# Tuning an antibody against a nucleoside phosphorylase

The target is pyrimidine/purine nucleoside phosphorylase, an enzyme that splits nucleosides into a base and a sugar phosphate.

Target sequence: MSQFENVTIIKKANVYYDGKVTSRSILFQDGSKKTLGILMPGQYDFGTDEKEIMEILDGELLVKLPGQEVWSEIKGGQSFEVPAKSRFQMDVKKISDYCCSYIQNS

The binder is an antibody Fv, with each chain numbered sequentially rather than by an antibody convention.

Starting design: VH: QVQLKQSGPGLVQPSQSLSITCTVSGFFETGYYVHWVRQSPGKGLEWLGLIDHDGDPYYSPAFISRLSISEDNSKSQVFFKMNSLQADDTAIYFCARSTHGRHAMRLDYWGQGTSVTVSS VL: DIVMTQSQKFMSTTVGDRVSITCKASQNLDYTLAWYQQKPGQSPKLLIYSASFRYTGVPDRFTGSGSGTDFTLTISNMQSEDLADYFCQQDYTEGSSTFGGGTKLEIK

The site consists of β-strands and adjoining loops. Initially, the heavy chain mainly meets target K12, V15, Y17 and D18, while the light chain lies against target Q43, Y44, W71, F88 and Q89. Both reach target D45 and R87.

Every structure and binding effect described here is computed, not measured. Each mutant is compared with the template, the best design up to that point.

## 1. Heavy-chain 103 and light-chain 31

The swaps are H to R at heavy-chain position 103 and Y to H at light-chain position 31. The histidine hydrogen-bonds to target R87; the tyrosine packs against target D45, R87, F88 and Q89, bonding to the backbone of the last three.

Predicted affinity increases, and this mutant becomes the template. Heavy-chain R103 rests on target G47 and R87, light-chain H31 hydrogen-bonds to target D45, and light-chain D91 gains a salt bridge with target R87. These gains may outweigh some lost heavy-chain packing, though neither swap can be credited alone.

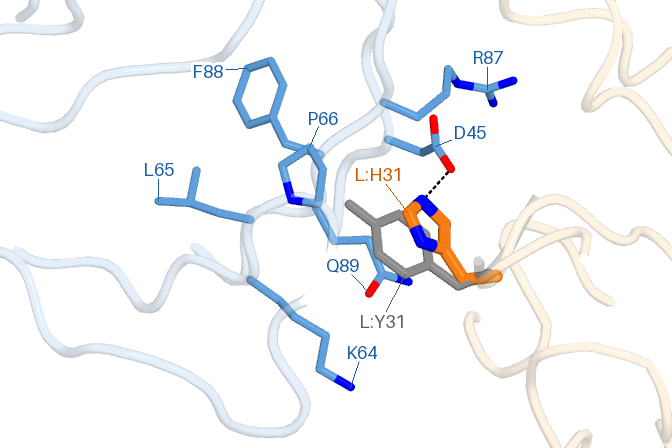
Y to H at light-chain position 31 near target D45, R87, F88 and Q89, with the old side chain gray, the new one orange and target residues blue. Each close-up shows one of several predicted models, with close polar atoms joined by dashes; some don't hold up in repeat predictions, and the text doesn't count them.

## 2. Heavy-chain 100

H goes to N at heavy-chain position 100, where the histidine now packs against target Y16.

The swap is predicted to boost binding and is kept. The asparagine lies against target Y17, heavy-chain T99 regains a backbone hydrogen bond with that tyrosine, and heavy-chain T30 touches target K12 again. A smaller polar side chain probably lets the loop settle closer.

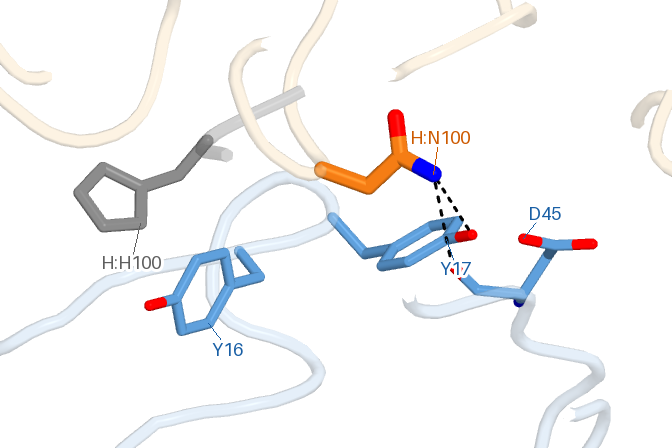
H to N at heavy-chain position 100 near target Y16, Y17 and D45, with the old binder laid onto the new pose.

## 3. Heavy-chain 97 and light-chain 49 and 53

This mutant combines R to G at heavy-chain position 97, Y to L at light-chain position 49 and F to L at light-chain position 53. The arginine forms a salt bridge with target D18, the tyrosine bonds to target Q43's backbone, and the phenylalanine packs against target Q43, Y44, W71 and Q89.

Predicted affinity decreases sharply. The pose shifts and the salt bridge disappears. Light-chain L49 touches target D45, while light-chain L53 reaches only target Q43. Leucine may cover this patch less well than a flat ring, but any of the swaps could contribute.

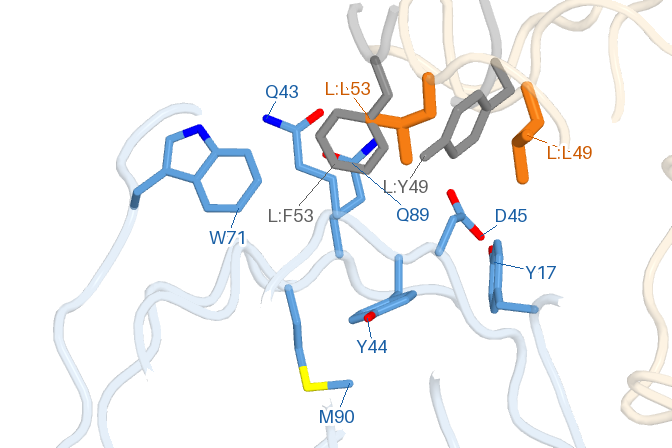
F to L at light-chain position 53 and Y to L at light-chain position 49, near target Q43, Y44, D45 and W71.

## 4. Heavy-chain 104 and light-chain 93

Here A goes to V at heavy-chain position 104, and T to P at light-chain position 93. Neither original residue steadily touches the target.

The mutant is predicted to bind worse. The replacements make no steady contact either, and hydrogen bonds around target Y17 and D18 rearrange. Branched valine or rigid proline might alter loop shape, but the contacts offer no clear explanation.

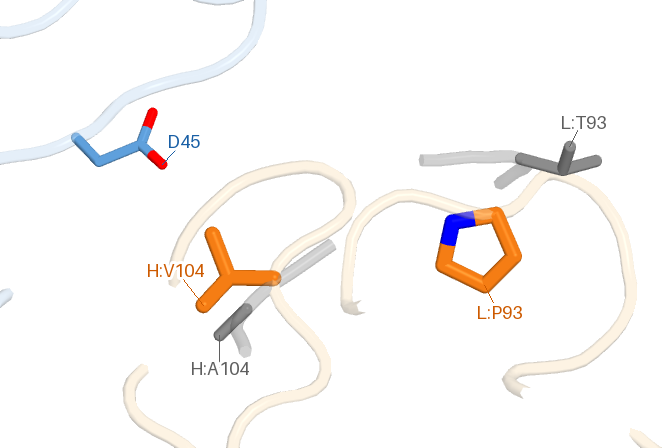
A to V at heavy-chain position 104 and T to P at light-chain position 93, with target D45.

## 5. Heavy-chain 106

The swap is R to L at heavy-chain position 106, whose arginine packs against target Y17.

Predicted affinity is essentially unchanged, so the template stands. Leucine packs on the same ring, joined by heavy-chain T99. This suggests that the arginine supplies mainly hydrocarbon surface, with its charge adding little.

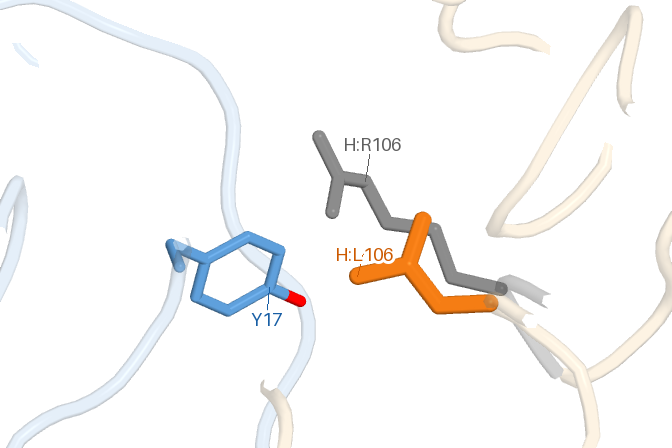
R to L at heavy-chain position 106 beside target Y17.

## 6. Heavy-chain 102 and light-chain 91

R goes to V at heavy-chain position 102, and D to T at light-chain position 91. The arginine only brushes target D49; the aspartate's backbone bonds to target R87.

Together they are predicted to diminish binding. The valine packs against target G47, T48 and D49 and bonds backbone to backbone with G47, while the threonine keeps the bond to target R87. Each swap removes a charge near an opposite one on the target, which may cost more than the new packing returns.

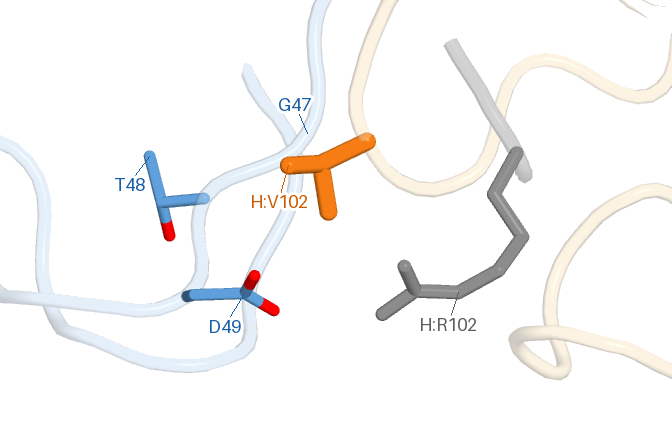
R to V at heavy-chain position 102 near target G47, T48 and D49, with the old binder laid onto the new pose.

## 7. Light-chain 53

F goes to D at light-chain position 53, replacing the ring that lies against target Q43, Y44, W71 and Q89.

The mutant is predicted to bind far worse, and no reliable pose emerges. Aspartate is short, charged and costly to strip of water, so it probably cannot replace a broad nonpolar contact.

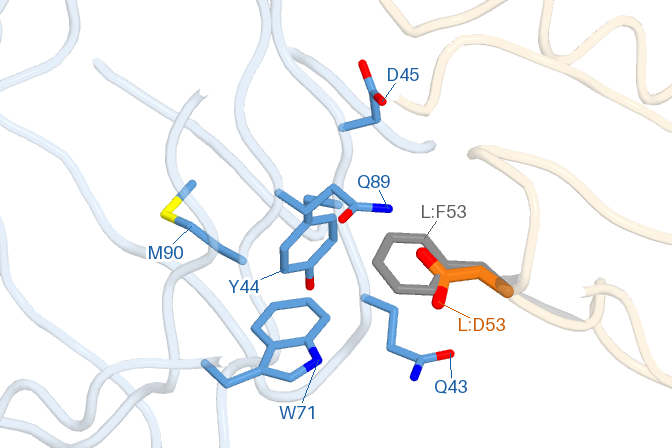
F to D at light-chain position 53 near target Q43, Y44, W71 and Q89, with the mutant laid onto the template's pose.

## 8. Heavy-chain 54

The swap is D to A at heavy-chain position 54, which grazes target K12.

Predicted binding holds about level, and the aspartate stays. Alanine makes no steady contact. Opposite charges that hardly meet probably contribute little.

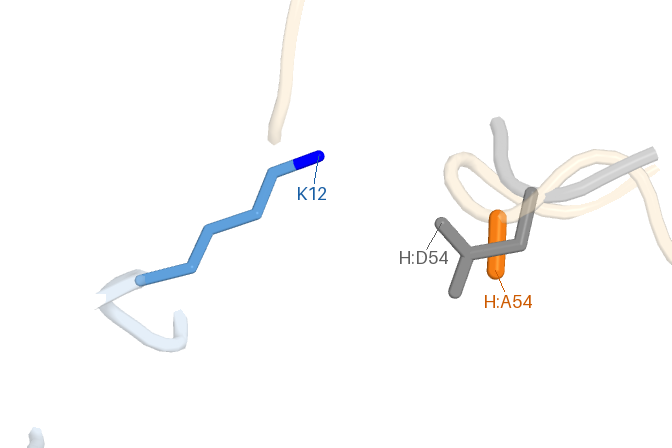
D to A at heavy-chain position 54 near target K12.

## 9. Heavy-chain 31

G goes to R at heavy-chain position 31, where the glycine lightly touches target V15.

Predicted affinity decreases. The arginine bonds to target A13's backbone and packs against target N14, so added contacts do not explain the result. Losing glycine's backbone freedom is one possible cost.

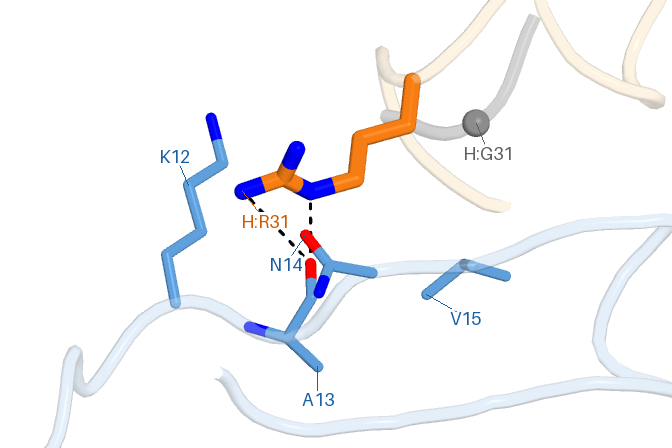
G to R at heavy-chain position 31 beside target K12, A13, N14 and V15.

## 10. Light-chain 50

This mutant carries S to N at light-chain position 50. The serine packs against target D45 and hydrogen-bonds to both D45 and target Q89.

The swap is predicted to diminish binding severely, leaving the antibody's placement uncertain. Asparagine can also form hydrogen bonds, but its longer side chain probably does not fit where the small hydroxyl does.

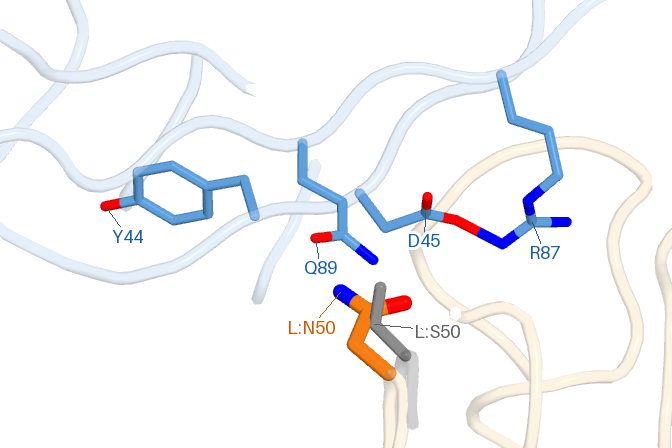
S to N at light-chain position 50 near target D45 and Q89, with the mutant laid onto the template's pose.

## 11. Heavy-chain 99 and 106 and light-chain 30

The swaps are T to I at heavy-chain position 99, R to Y at heavy-chain position 106 and D to E at light-chain position 30. The threonine bonds backbone to backbone with target Y17, the arginine packs on that residue, and the aspartate has no steady contact.

The mutant is predicted to bind better and becomes the template. The isoleucine packs against target Y17, whose backbone now pairs with heavy-chain N100. The new tyrosine hydrogen-bonds to target D45 and R87, while the glutamate just skims target P66, G67 and R87. Tyrosine's hydroxyl can both donate and accept hydrogen bonds, which plausibly suits this acid and base, though the benefit belongs to the combination.

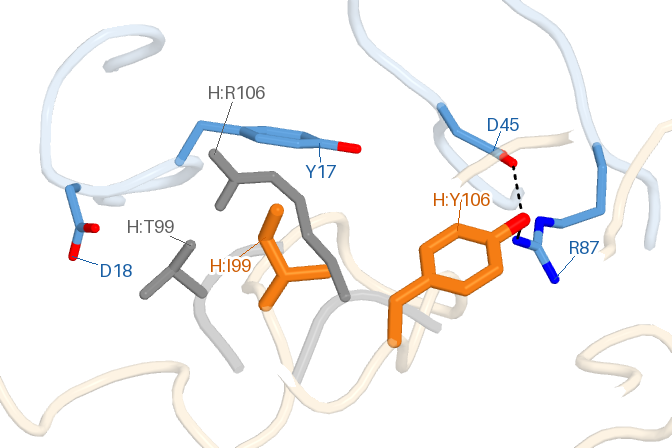
T to I at heavy-chain position 99 and R to Y at heavy-chain position 106, near target Y17, D45 and R87.

## 12. Light-chain 53 and 91

F goes to R at light-chain position 53, and D to S at light-chain position 91. The phenylalanine covers the patch around target Y44 and W71; the aspartate holds target R87 through a salt bridge and a backbone hydrogen bond.

Predicted affinity decreases steeply, with no dependable pose. As in mutant 7, a charged residue may suit the aromatic patch poorly. Serine also cannot form the salt bridge, so the causes are entangled.

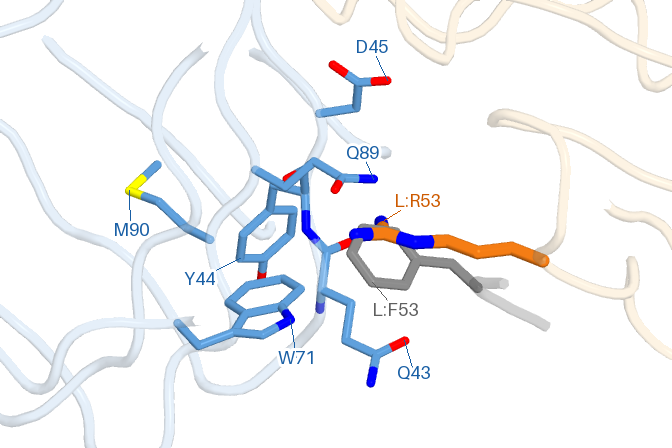
F to R at light-chain position 53 near target Q43, Y44, W71 and Q89.

## 13. Heavy-chain 32, 97 and 101

The heavy chain takes Y to M at position 32, R to D at position 97 and G to V at position 101. The tyrosine and arginine both engage target D18, and the glycine bonds backbone to backbone with target G47.

This combination is predicted to bind much worse. The methionine and aspartate make no steady contact, and the valine packs against target Y17 and F46. Heavy-chain N100 and R102 lose their bonds to the target's backbone. Releasing target D18 and crowding the loop may both contribute.

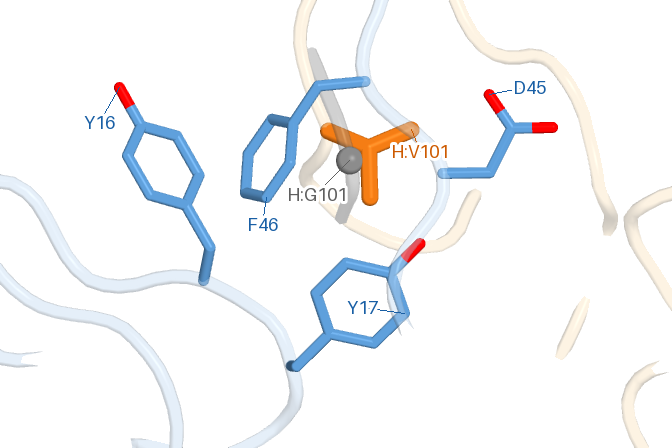
G to V at heavy-chain position 101 near target Y16, Y17, D45 and F46.

## 14. Heavy-chain 97 and 104 and light-chain 54

The swaps are R to N at heavy-chain position 97, A to Y at heavy-chain position 104 and R to Q at light-chain position 54. The original residues respectively form a salt bridge with target D18, pack against target D45 and graze target Q43.

Predicted affinity barely moves, and the template is retained. The asparagine loses the salt bridge, the tyrosine packs against target G47 and R87, and the glutamine still grazes target Q43. Heavy-chain Y33 and H53 gain contacts as heavy-chain N100 loses some. The salt bridge thus seems dispensable, at least alongside these gains.

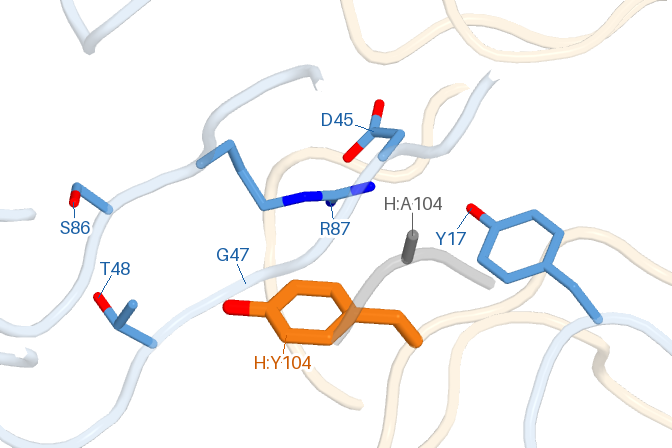
A to Y at heavy-chain position 104 near target D45, G47 and R87.

## 15. Heavy-chain 101 and 103

G goes to F at heavy-chain position 101, and R to Q at heavy-chain position 103. The glycine pairs with target G47's backbone; the arginine packs on that residue and bonds to target T48's backbone.

The pair is predicted to diminish binding. The phenylalanine packs against target Y16, and the glutamine bonds to target D49 and R87. However, heavy-chain positions 100 to 102 lose their bonds to the target's backbone. The resemblance to mutant 13 suggests that the loop needs glycine to lie close, though neither mutant isolates it.

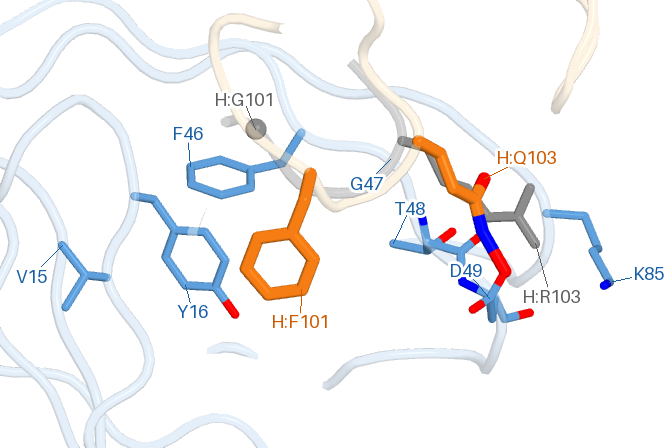
G to F at heavy-chain position 101 and R to Q at heavy-chain position 103, near target Y16, G47, T48 and D49.

## 16. Heavy-chain 97 and 102 and light-chain 53

This mutant has R to Y at heavy-chain position 97, R to F at heavy-chain position 102 and F to S at light-chain position 53. Heavy-chain R97 pairs with target D18. Heavy-chain R102 now packs against target Y16 and F46, forms a salt bridge with target E52, and bonds to target Y102 and G47's backbone. Light-chain F53 covers the patch around target W71.

Predicted affinity decreases drastically, and the complex cannot be modelled with confidence. Losing the salt bridges and the ring together probably removes too much support.

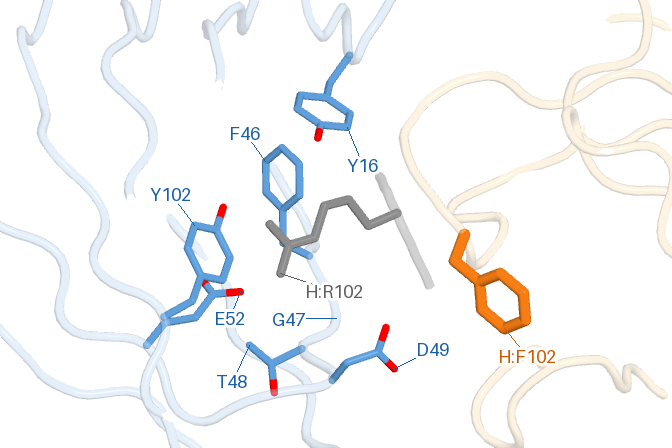
R to F at heavy-chain position 102 near target Y16, F46, E52 and Y102, with the mutant laid onto the template's pose.

## What this target wants from a binder

The best design is mutant 11, which also carries the swaps from mutants 1 and 2. It has a confidently modelled interface and is predicted to bind far better than the starting design.

Final design: VH: QVQLKQSGPGLVQPSQSLSITCTVSGFFETGYYVHWVRQSPGKGLEWLGLIDHDGDPYYSPAFISRLSISEDNSKSQVFFKMNSLQADDTAIYFCARSINGRRAMYLDYWGQGTSVTVSS VL: DIVMTQSQKFMSTTVGDRVSITCKASQNLEHTLAWYQQKPGQSPKLLIYSASFRYTGVPDRFTGSGSGTDFTLTISNMQSEDLADYFCQQDYTEGSSTFGGGTKLEIK

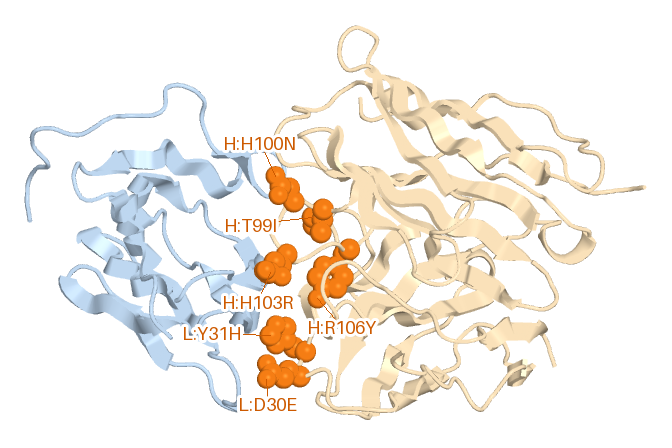
The final complex, with the target pale blue, the binder pale orange and side chains that differ from the start as orange spheres.

The predictions most clearly favor an aromatic ring at light-chain position 53, against target Y44 and W71, and a small hydroxyl at light-chain position 50, beside target D45 and Q89. Compact, polar asparagine is preferred over histidine at heavy-chain position 100.

Combined swaps give more tentative support to nonpolar heavy-chain I99 against target Y17, flexible heavy-chain G101 beside target G47, and long, basic heavy-chain R102 and R103. Around target D45 and R87, they favor polar rings at heavy-chain position 106 and light-chain position 31, with an acid at light-chain position 91.

The predictions argue against charge at light-chain position 53, extra length at light-chain position 50, arginine at heavy-chain position 31 and, probably, bulk at heavy-chain position 101. New contacts appear to be a poor trade when they disrupt the heavy-chain loop's hydrogen bonds to the target's backbone.